Side-chain edits at the interface of an antibody Fv and a DUF1330 domain protein

The surface covered by the starting antibody Fv comprised helical segments and the C-terminal tail of its target, a DUF1330 domain-containing protein from Bacteroidota. All structures and binding outcomes described here were computed, and none was measured.

Target: MDDYIINVGKIEEWQMIKDIPSLDELFQRAKRVLVGGGTVALVREQRDGTSYRFEEFTNLDDFETYKRNVYKYLVE

Starting design: VH: QVQLQQPGTDLVKPGASVKLSCKASGYTFTYHFMHWVKQRPGQGLEWIGNIFALVDLVNQNEKFKNKATLTVDKSSSTAYMHLSSLTSEDSAVYYCAIRVDDRHYWGQGTTLTVSS VL: DIVMTQSQKFMSTSVGDRVSVTCKASQNVGSKLAWYQQKPGQSPKALIYSATSRQSGVPDRFTGSGSGTDFTLTISDVQSEDLTEYFCEQSVQLPKTFGGGTKLEIK

A model of the two together, with the target as the first chain:
């Protein structure tokens, strides 16, 4: 079962420019992985190409909570 | 072009409930916050709350926490506001409003009259 | 809650004049300030967003200025259709709050 990797730097970039379509596409892909029994992992990449994995989801409800928090920063 | 369609009037009895509607078109309904605003005669505008349909995220003015419930029907691109336990204080014009690409758009408002 | 104050409830002016409507926030709202026009029996119509940006279709005679806590809507060359009510709104934090309104009247 392949992990789905989310670069949180991309999430932060899309939050800043309010790119809802890109966020929606990413979260739909992540949901399909979780429904299929896979894992969704959060990583942060550094400038030198290294990255570290700091959170994992195998539970859709926990991931949905993360997703809602991402959209909360866009509240108007 | 962005449009928000609201019924013009509603007349209800005290103690009843009402469900006000706002049908949206001309933009991606689920990608924008729908706001609700109350205006009583001779008084200012009050923000009731908003809803973000993509994830059913609701933000609500504490003042209206026990009065208003915000929902959406994604398939019809329609936002709803349920007002409960109506009193004469609820008689007002109720607007839906959105912001698309920093531009503000308002419905024409529904005038709610709560009277015996 | 952020209190938005429009200190003048009514202002008298004449067609062709320049008039300024003011709005003061109880705390810093940056540039997250909008101006609306509302004619009797109609919904608010957005004039200015982000403190200074004119919404599409709004005449050049409407100008927004200010940032932080003090904001001004200036109407140059006032027309008869401009003799109505104006509101400010902050959207920096929830709940969104509105000024009490300023009605422009014929002198």
């Amino acid at each position: 079962m392949d992990d789905y990797i989310i670069n949180v730097g991309k999430i932060e970039e899309w939050q800043m420019i309010k790119d809802i379509p890109s966020l929606d596409e990413l979260f739909q892909r992540a949901k399909r992985v979780l429904v299929g029994g896979g894992t969704v992992a959060l990583v942060r990449e550094q400038r030198d190409g290294t990255s570290y994995r700091f959170e994992e989801f195998t539970n859709l409800d926990d991931f949905e909570t993360y997703k809602r928090n991402v959209y909360k920063y866009l509240v108007e | 072009q962005v449009q928000l369609q609201q019924p013009g009037t509603d007349l209800v009895k005290p103690g009843a409930s009402v469900k006000l509607s706002c049908k949206a078109s001309g933009y991606t309904f689920t990608y924008h916050f729908m706001h609700w605003v109350k205006q009583r005669p001779g008084q200012g505008l009050e923000w009731i709350g908003n809803i973000f349909a993509l994830v059913d995220l609701v933000n609500q003015n504490e003042k209206f926490k026990n009065k208003a419930t915000l929902t959406v029907d994604k398939s019809s691109s329609t936002a709803y506001m349920h007002l409960s336990s109506l009193t004469s204080e609820d008689s007002a014009v109720y607007y839906c409003a959105i912001r698309v690409d920093d531009r503000h758009y308002w419905g024409q408002g529904t005038t709610l009259t709560v009277s015996s | 809650d952020i209190v938005m104050t429009q200190s003048q409830k009514f202002m008298s002016t004449s067609v062709g004049d320049r008039v300024s409507v003011t709005c003061k926030a109880s705390q810093n709202v940056g540039s997250k300030l909008a101006w609306y026009q509302q004619k009797p029996g109609q919904s608010p119509k957005a004039l200015i967003y982000s403190a200074t940006s004119r919404q599409s279709g709004v005449p050049d005679r409407f100008t927004g200025s200010g940032s932080g806590t003090d904001f001004t809507l200036t109407i140059s060359d006032v027309q008869s259709e401009d003799l109505t009510e104006y509101f400010c709104e902050q959207s920096v934090q929830l709940p969104k709050t509105f000024g009490g309104g300023t009605k422009l009247e014929i002198k």

Residues are numbered sequentially along each chain, and binder residues are marked VH or VL. Initially, VH Y31 and the second heavy-chain loop lay against the target's helices around I20, D24, R68 and Y71, while VH F33, VH H35 and VL L94 met its tail, L74 to E76. Each trial was compared with the current lead, at first the starting design.

1. The VH F33->I/F52->I/N50->H variant had a far lower predicted affinity than the starting design. VH F33 had rested on the target's tail and VH F52 on target I20 and Y71, whereas VH N50 only grazed the tail. No reliable pose emerged, possibly because isoleucine could not cover the same area as the rings.

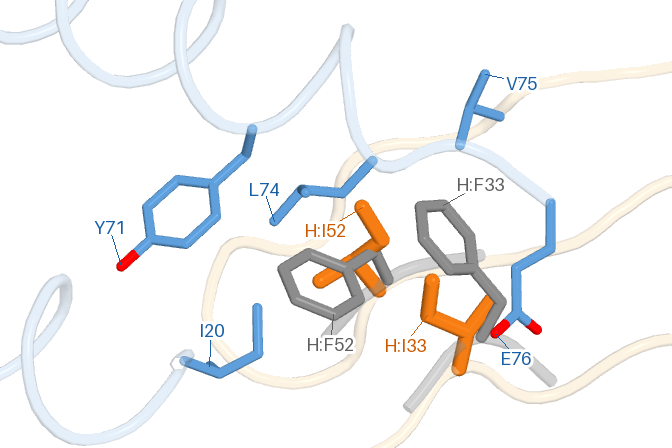
VH F33->I/F52->I overlaid on the earlier pose near target I20, Y71 and L74 to E76, with old side chains gray, new ones orange and target residues blue. These views use one predicted model apiece and draw its polar contacts as dashes; the text follows the consensus of the predictions, so the two can differ.

2. Once VH F33->W/D102->N was introduced, the Fv became a tighter binder in the model and the current lead. VH W33 kept the packing on the tail and added a hydrogen bond to the target's L74 backbone, which phenylalanine cannot donate. VH 102 made no steady contact in either form, making tryptophan the likelier, though unproven, cause.

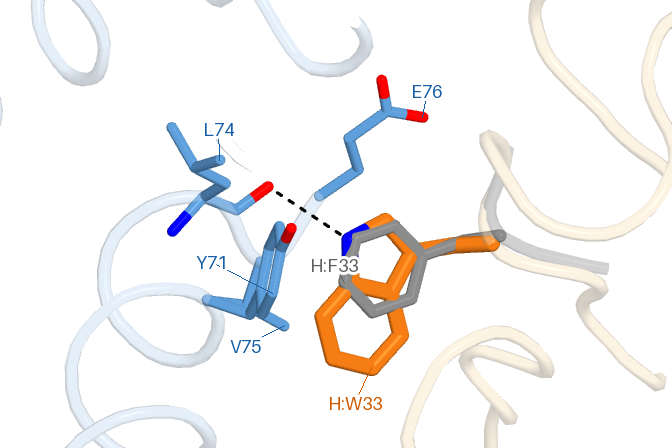
VH F33->W beside target Y71, L74, V75 and E76.

3. Following VH L54->N/L57->D, the complex showed severely impaired predicted binding. VH L54 had lain against target D24 and Y71, and VH L57 against target R68, Y71 and K72. The variant could not be placed with confidence, suggesting that the leucines' nonpolar contact mattered more than any charge pairing aspartate offered.

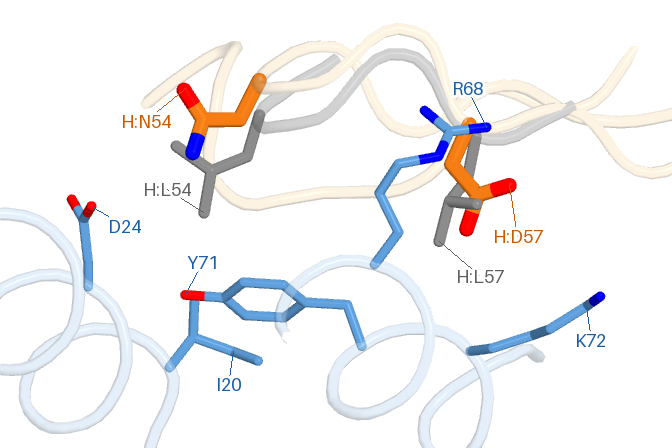
VH L54->N/L57->D overlaid on the earlier pose near target D24, R68, Y71 and K72.

4. After VH N50->F/D56->S/L57->F, the computed affinity was much lower. In the current lead, VH N50 hydrogen-bonded to the target's E76 backbone and the VH D56 backbone to target R68. Phenylalanine could not supply the first bond, and two new rings may have crowded the interface, but no dependable pose was available to show this.

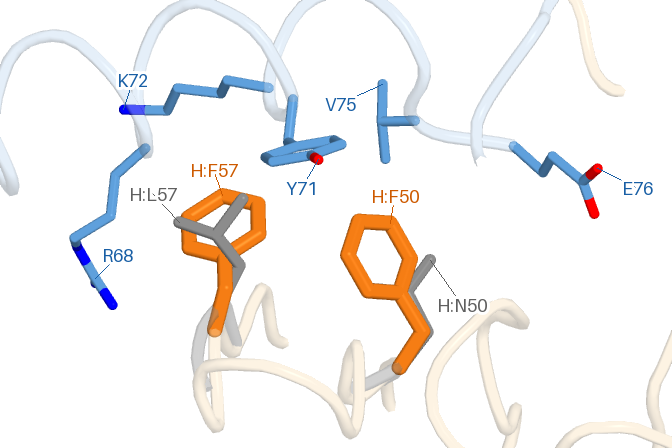
VH N50->F/L57->F overlaid on the earlier pose near target R68, Y71, V75 and E76.

5. When VH W33->Y/F52->L/N102->D was introduced, modelled binding was greatly weakened. VH Y33 hydrogen-bonded to the target's Y71 backbone in place of L74 and no longer packed on the tail, while VH L52 kept target Y71 but lost I20. Neighboring contacts with target R68 and E76 also disappeared, suggesting a general loosening.

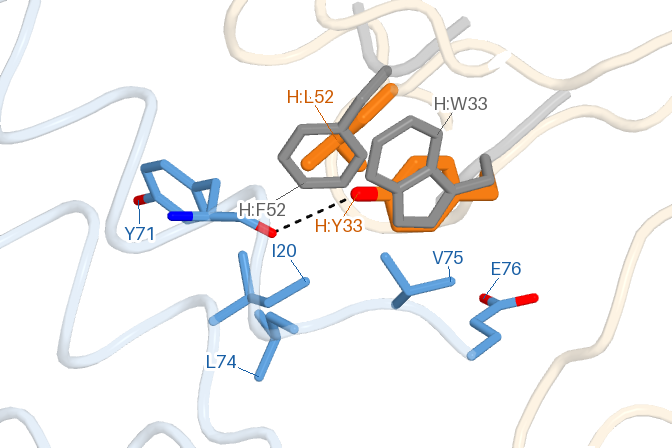
VH W33->Y/F52->L beside target I20, Y71 and L74 to E76.

6. The predicted effect of VH Y31->S/N50->V/D56->G was strongly detrimental. VH Y31 had covered target I20 and P21 and hydrogen-bonded to D24. The pose became uncertain, perhaps because serine was too short for this role, valine lacked the polar group of VH N50, or glycine made the loop too flexible.

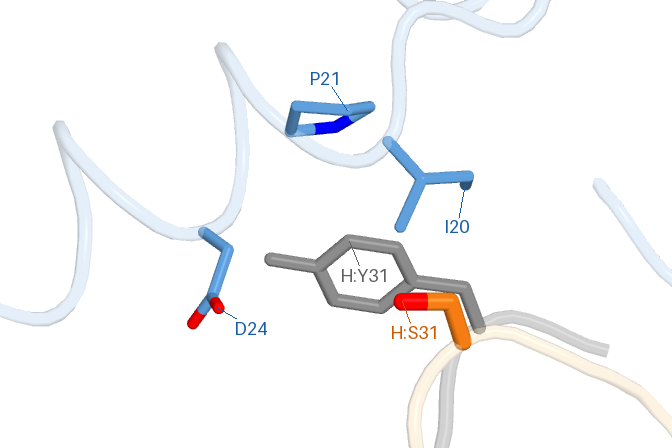
VH Y31->S overlaid on the earlier pose near target I20, P21 and D24.

7. The VH W33->Y/VL K96->R variant's computed affinity was lower than that of the current lead. VL R96 formed a salt bridge with target E76, which the lysine had only brushed. However, VH Y33 again left the tail for the target's Y71 backbone, and VH H35 lost target E76. The new ion pair apparently did not repay the lost packing.

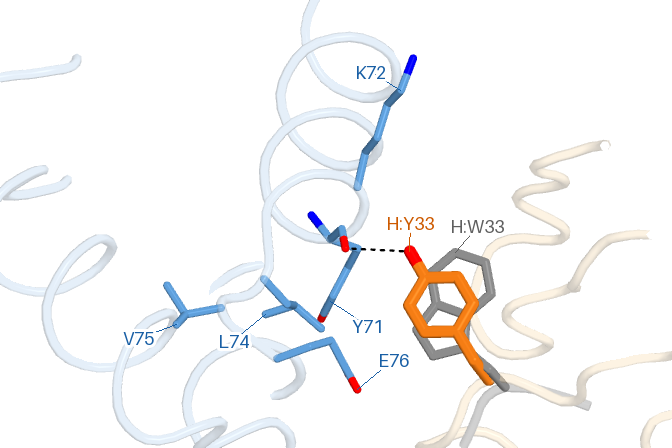
VH W33->Y beside target Y71, K72 and L74 to E76.

8. With VH W33->F/F52->L/N102->D, the Fv became a far weaker predicted binder. VH F33 touched target L74 and E76 but lacked the hydrogen bond and the V75 contact. Although VH L52 retained target I20 and Y71, VH V55 and L57 stopped packing on target R68, so both tail and helix seemed less well held.

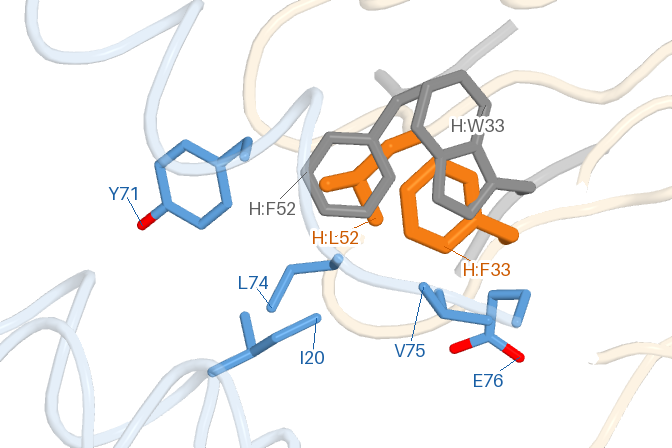
VH W33->F/F52->L beside target I20, Y71 and L74 to E76.

9. Following VH F52->K/A53->S/R99->K, the complex showed improved predicted binding, and this variant became the current lead. VH K52 exchanged packing on target I20 and Y71 for a salt bridge with D24. VH 99, formerly near the like-charged target K18, now grazed E76, while VH 53 still made no steady contact. The pose shifted: VH Y31 lost its hydrogen bond and its contacts with target I20 and P21, but VH H35 bonded to the target's E76 backbone, VH L54 reached target Q28 and VH V55 reached target D24. Better charge matching plausibly outweighed the losses.

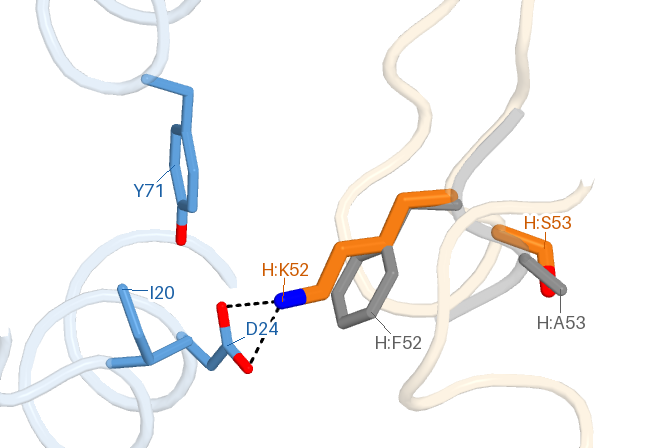
VH F52->K/A53->S near target I20, D24 and Y71, with the old binder overlaid on the new pose.

10. After VH W33->Y/N50->L/L54->F, the modelled affinity was far lower. VH W33 had packed on target V75 and E76, VH L54 on target D24 and Q28, and VH N50 had skimmed target V75. No trustworthy pose resulted. Tyrosine may again have fitted the tail poorly, although added bulk at the other two positions could also have interfered.

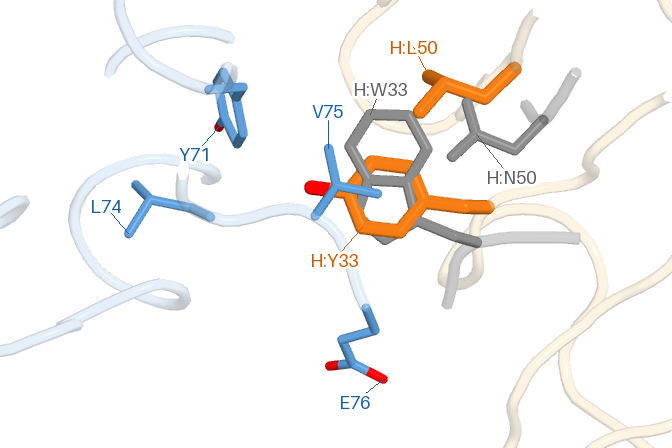
VH W33->Y/N50->L beside target Y71 and L74 to E76.

11. When VH H32->G/L54->V/H104->M was introduced, predicted binding improved, giving a new current lead. VH V54 kept target Q28 but released D24, while VH Y31 gained packing on target D24 and VH K52 on target Y71. The smaller valine may have let its neighbors settle closer. VH 32 and 104 had no steady contacts before or after, though indirect effects could not be excluded.

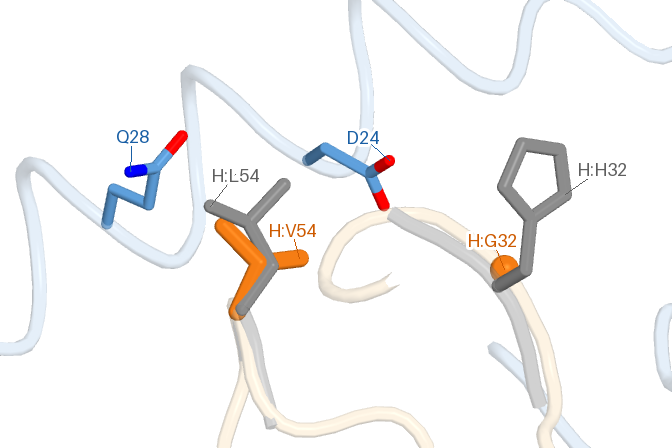
VH H32->G/L54->V near target D24 and Q28.

12. The effect of VH L57->E/VL L94->R on computed binding was very unfavorable. VH L57 had lain along target K67, R68 and Y71, and VL L94 against target V75. Both nonpolar contacts were handed to charged side chains, which are costly to bury, and this may explain why no convincing pose was found.

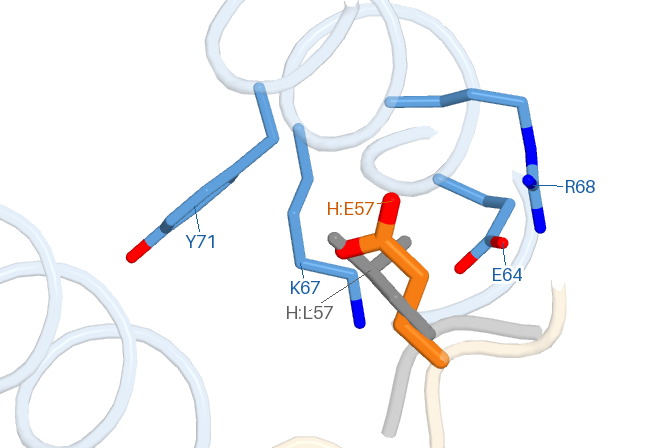
VH L57->E overlaid on the earlier pose near target E64, K67, R68 and Y71.

13. The VH W33->V/D56->Q/V58->Y variant had a much lower predicted affinity. In the current lead, VH W33 packed on target Y71, V75 and E76, VH D56 formed a salt bridge with target K31, and the VH V58 backbone bonded to target R68. The variant adopted a different pose in which none of the three made steady contact, consistent with losing both a large ring and a paired charge.

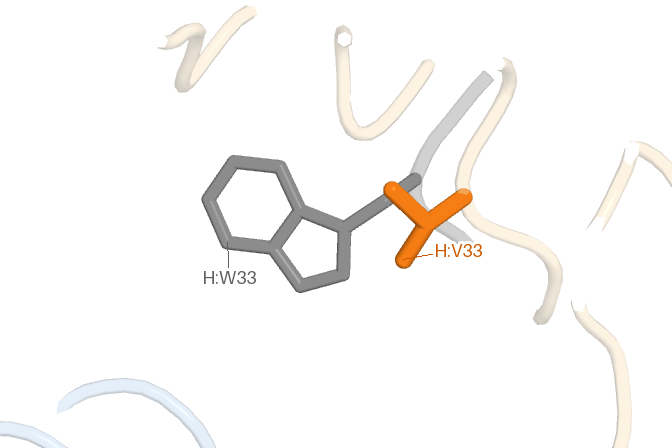
VH W33->V, with the old binder overlaid on the new pose and no target residue near enough to draw.

14. Once VH D56->S/VL K32->R/L94->N was introduced, the Fv became a much weaker binder in the model, with no credible pose. Serine removed the charge paired with target K31, and asparagine put a polar group where leucine had met target V75, either of which could have been responsible. Arginine preserved the positive charge that had sat near target K18.

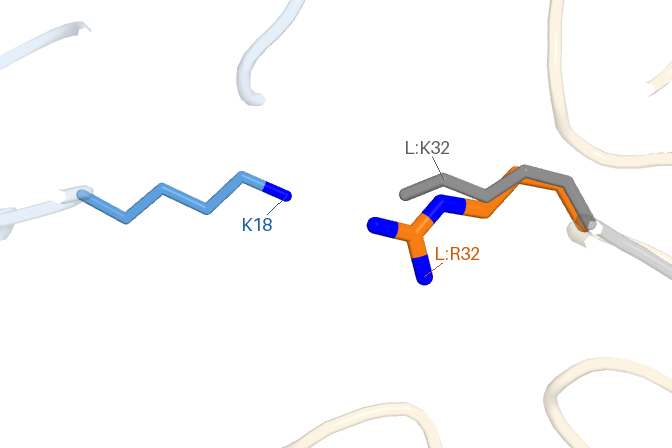
VL K32->R overlaid on the earlier pose near target K18.

15. Following VH Y31->L/D56->S/L57->R, predicted binding was badly impaired and the pose was unresolved. The edits removed the ring resting on target D24 and the partner of target K31. They also put a positive charge where leucine had packed on target K67 and R68, probably adding repulsion.

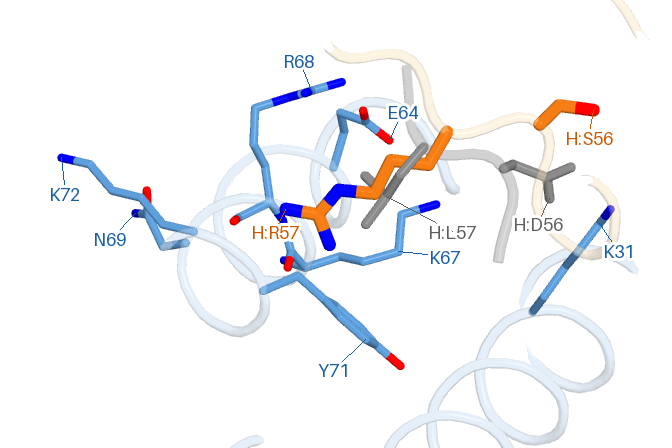
VH D56->S/L57->R overlaid on the earlier pose near target K31, K67, R68 and Y71.

16. After VH Y31->W/W33->Y/K52->D, the expected affinity was far lower, and no firm pose was obtained. Aspartate replaced the lysine paired with target D24, presumably turning attraction into repulsion. The rings that had packed on target D24 and the tail changed too, so the cost could not be apportioned.

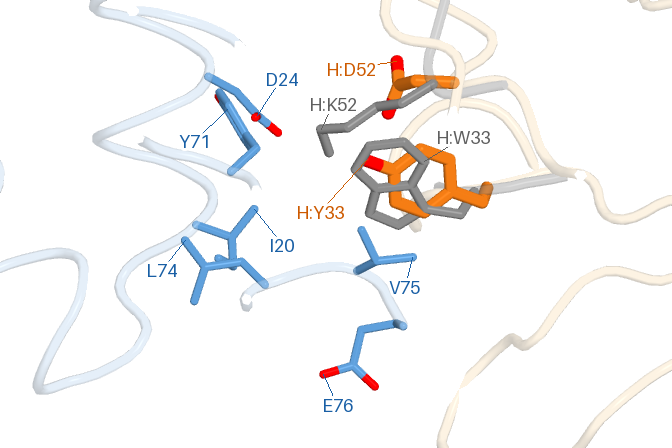
VH W33->Y/K52->D overlaid on the earlier pose near target D24, Y71 and L74 to E76.

The best design was that of trial 11, which carried VH H32->G/F33->W/F52->K/A53->S/L54->V/R99->K/D102->N/H104->M and an unchanged VL. Its interface was confidently modelled, and its predicted binding far exceeded that of the starting design.

Final design: VH: QVQLQQPGTDLVKPGASVKLSCKASGYTFTYGWMHWVKQRPGQGLEWIGNIKSVVDLVNQNEKFKNKATLTVDKSSSTAYMHLSSLTSEDSAVYYCAIKVDNRMYWGQGTTLTVSS VL: DIVMTQSQKFMSTSVGDRVSVTCKASQNVGSKLAWYQQKPGQSPKALIYSATSRQSGVPDRFTGSGSGTDFTLTISDVQSEDLTEYFCEQSVQLPKTFGGGTKLEIK

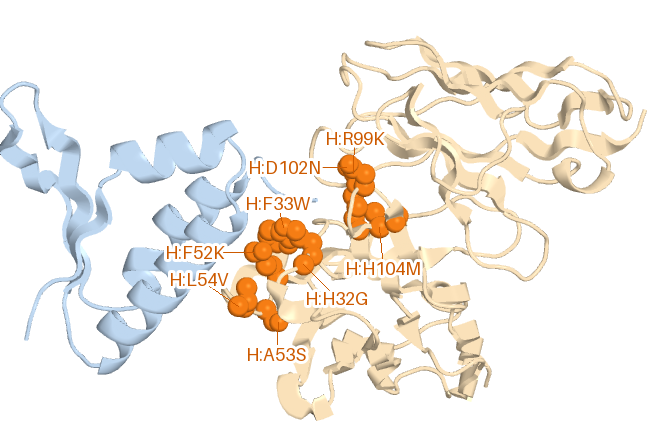
The whole final complex, with the target pale blue, the binder pale orange and side chains differing from the start as orange spheres.

Because edits always came in groups, the preferences at single positions remain inferences. On the target's tail, the predictions favored tryptophan at VH 33 spanning V75, E76 and nearby Y71, with VH H35 bonding to the E76 backbone and VL L94 covering V75. They favored complementary charges at three sites: VH K52 against target D24, VH D56 against target K31 and VH K99 against target E76. Along the helices, they favored VH Y31 on target D24 and aliphatic side chains at VH 54, 55 and 57 against target Q28, Y71, K67 and R68, supported by hydrogen bonds from VH V55 to target K67 and from VH V58 and N59 to target R68. The predictions disfavored every variant that replaced VH W33 with a smaller residue, put a charge at VH 57, made VL 94 polar, reversed the charge at VH 52, or replaced VH Y31, N50 or D56.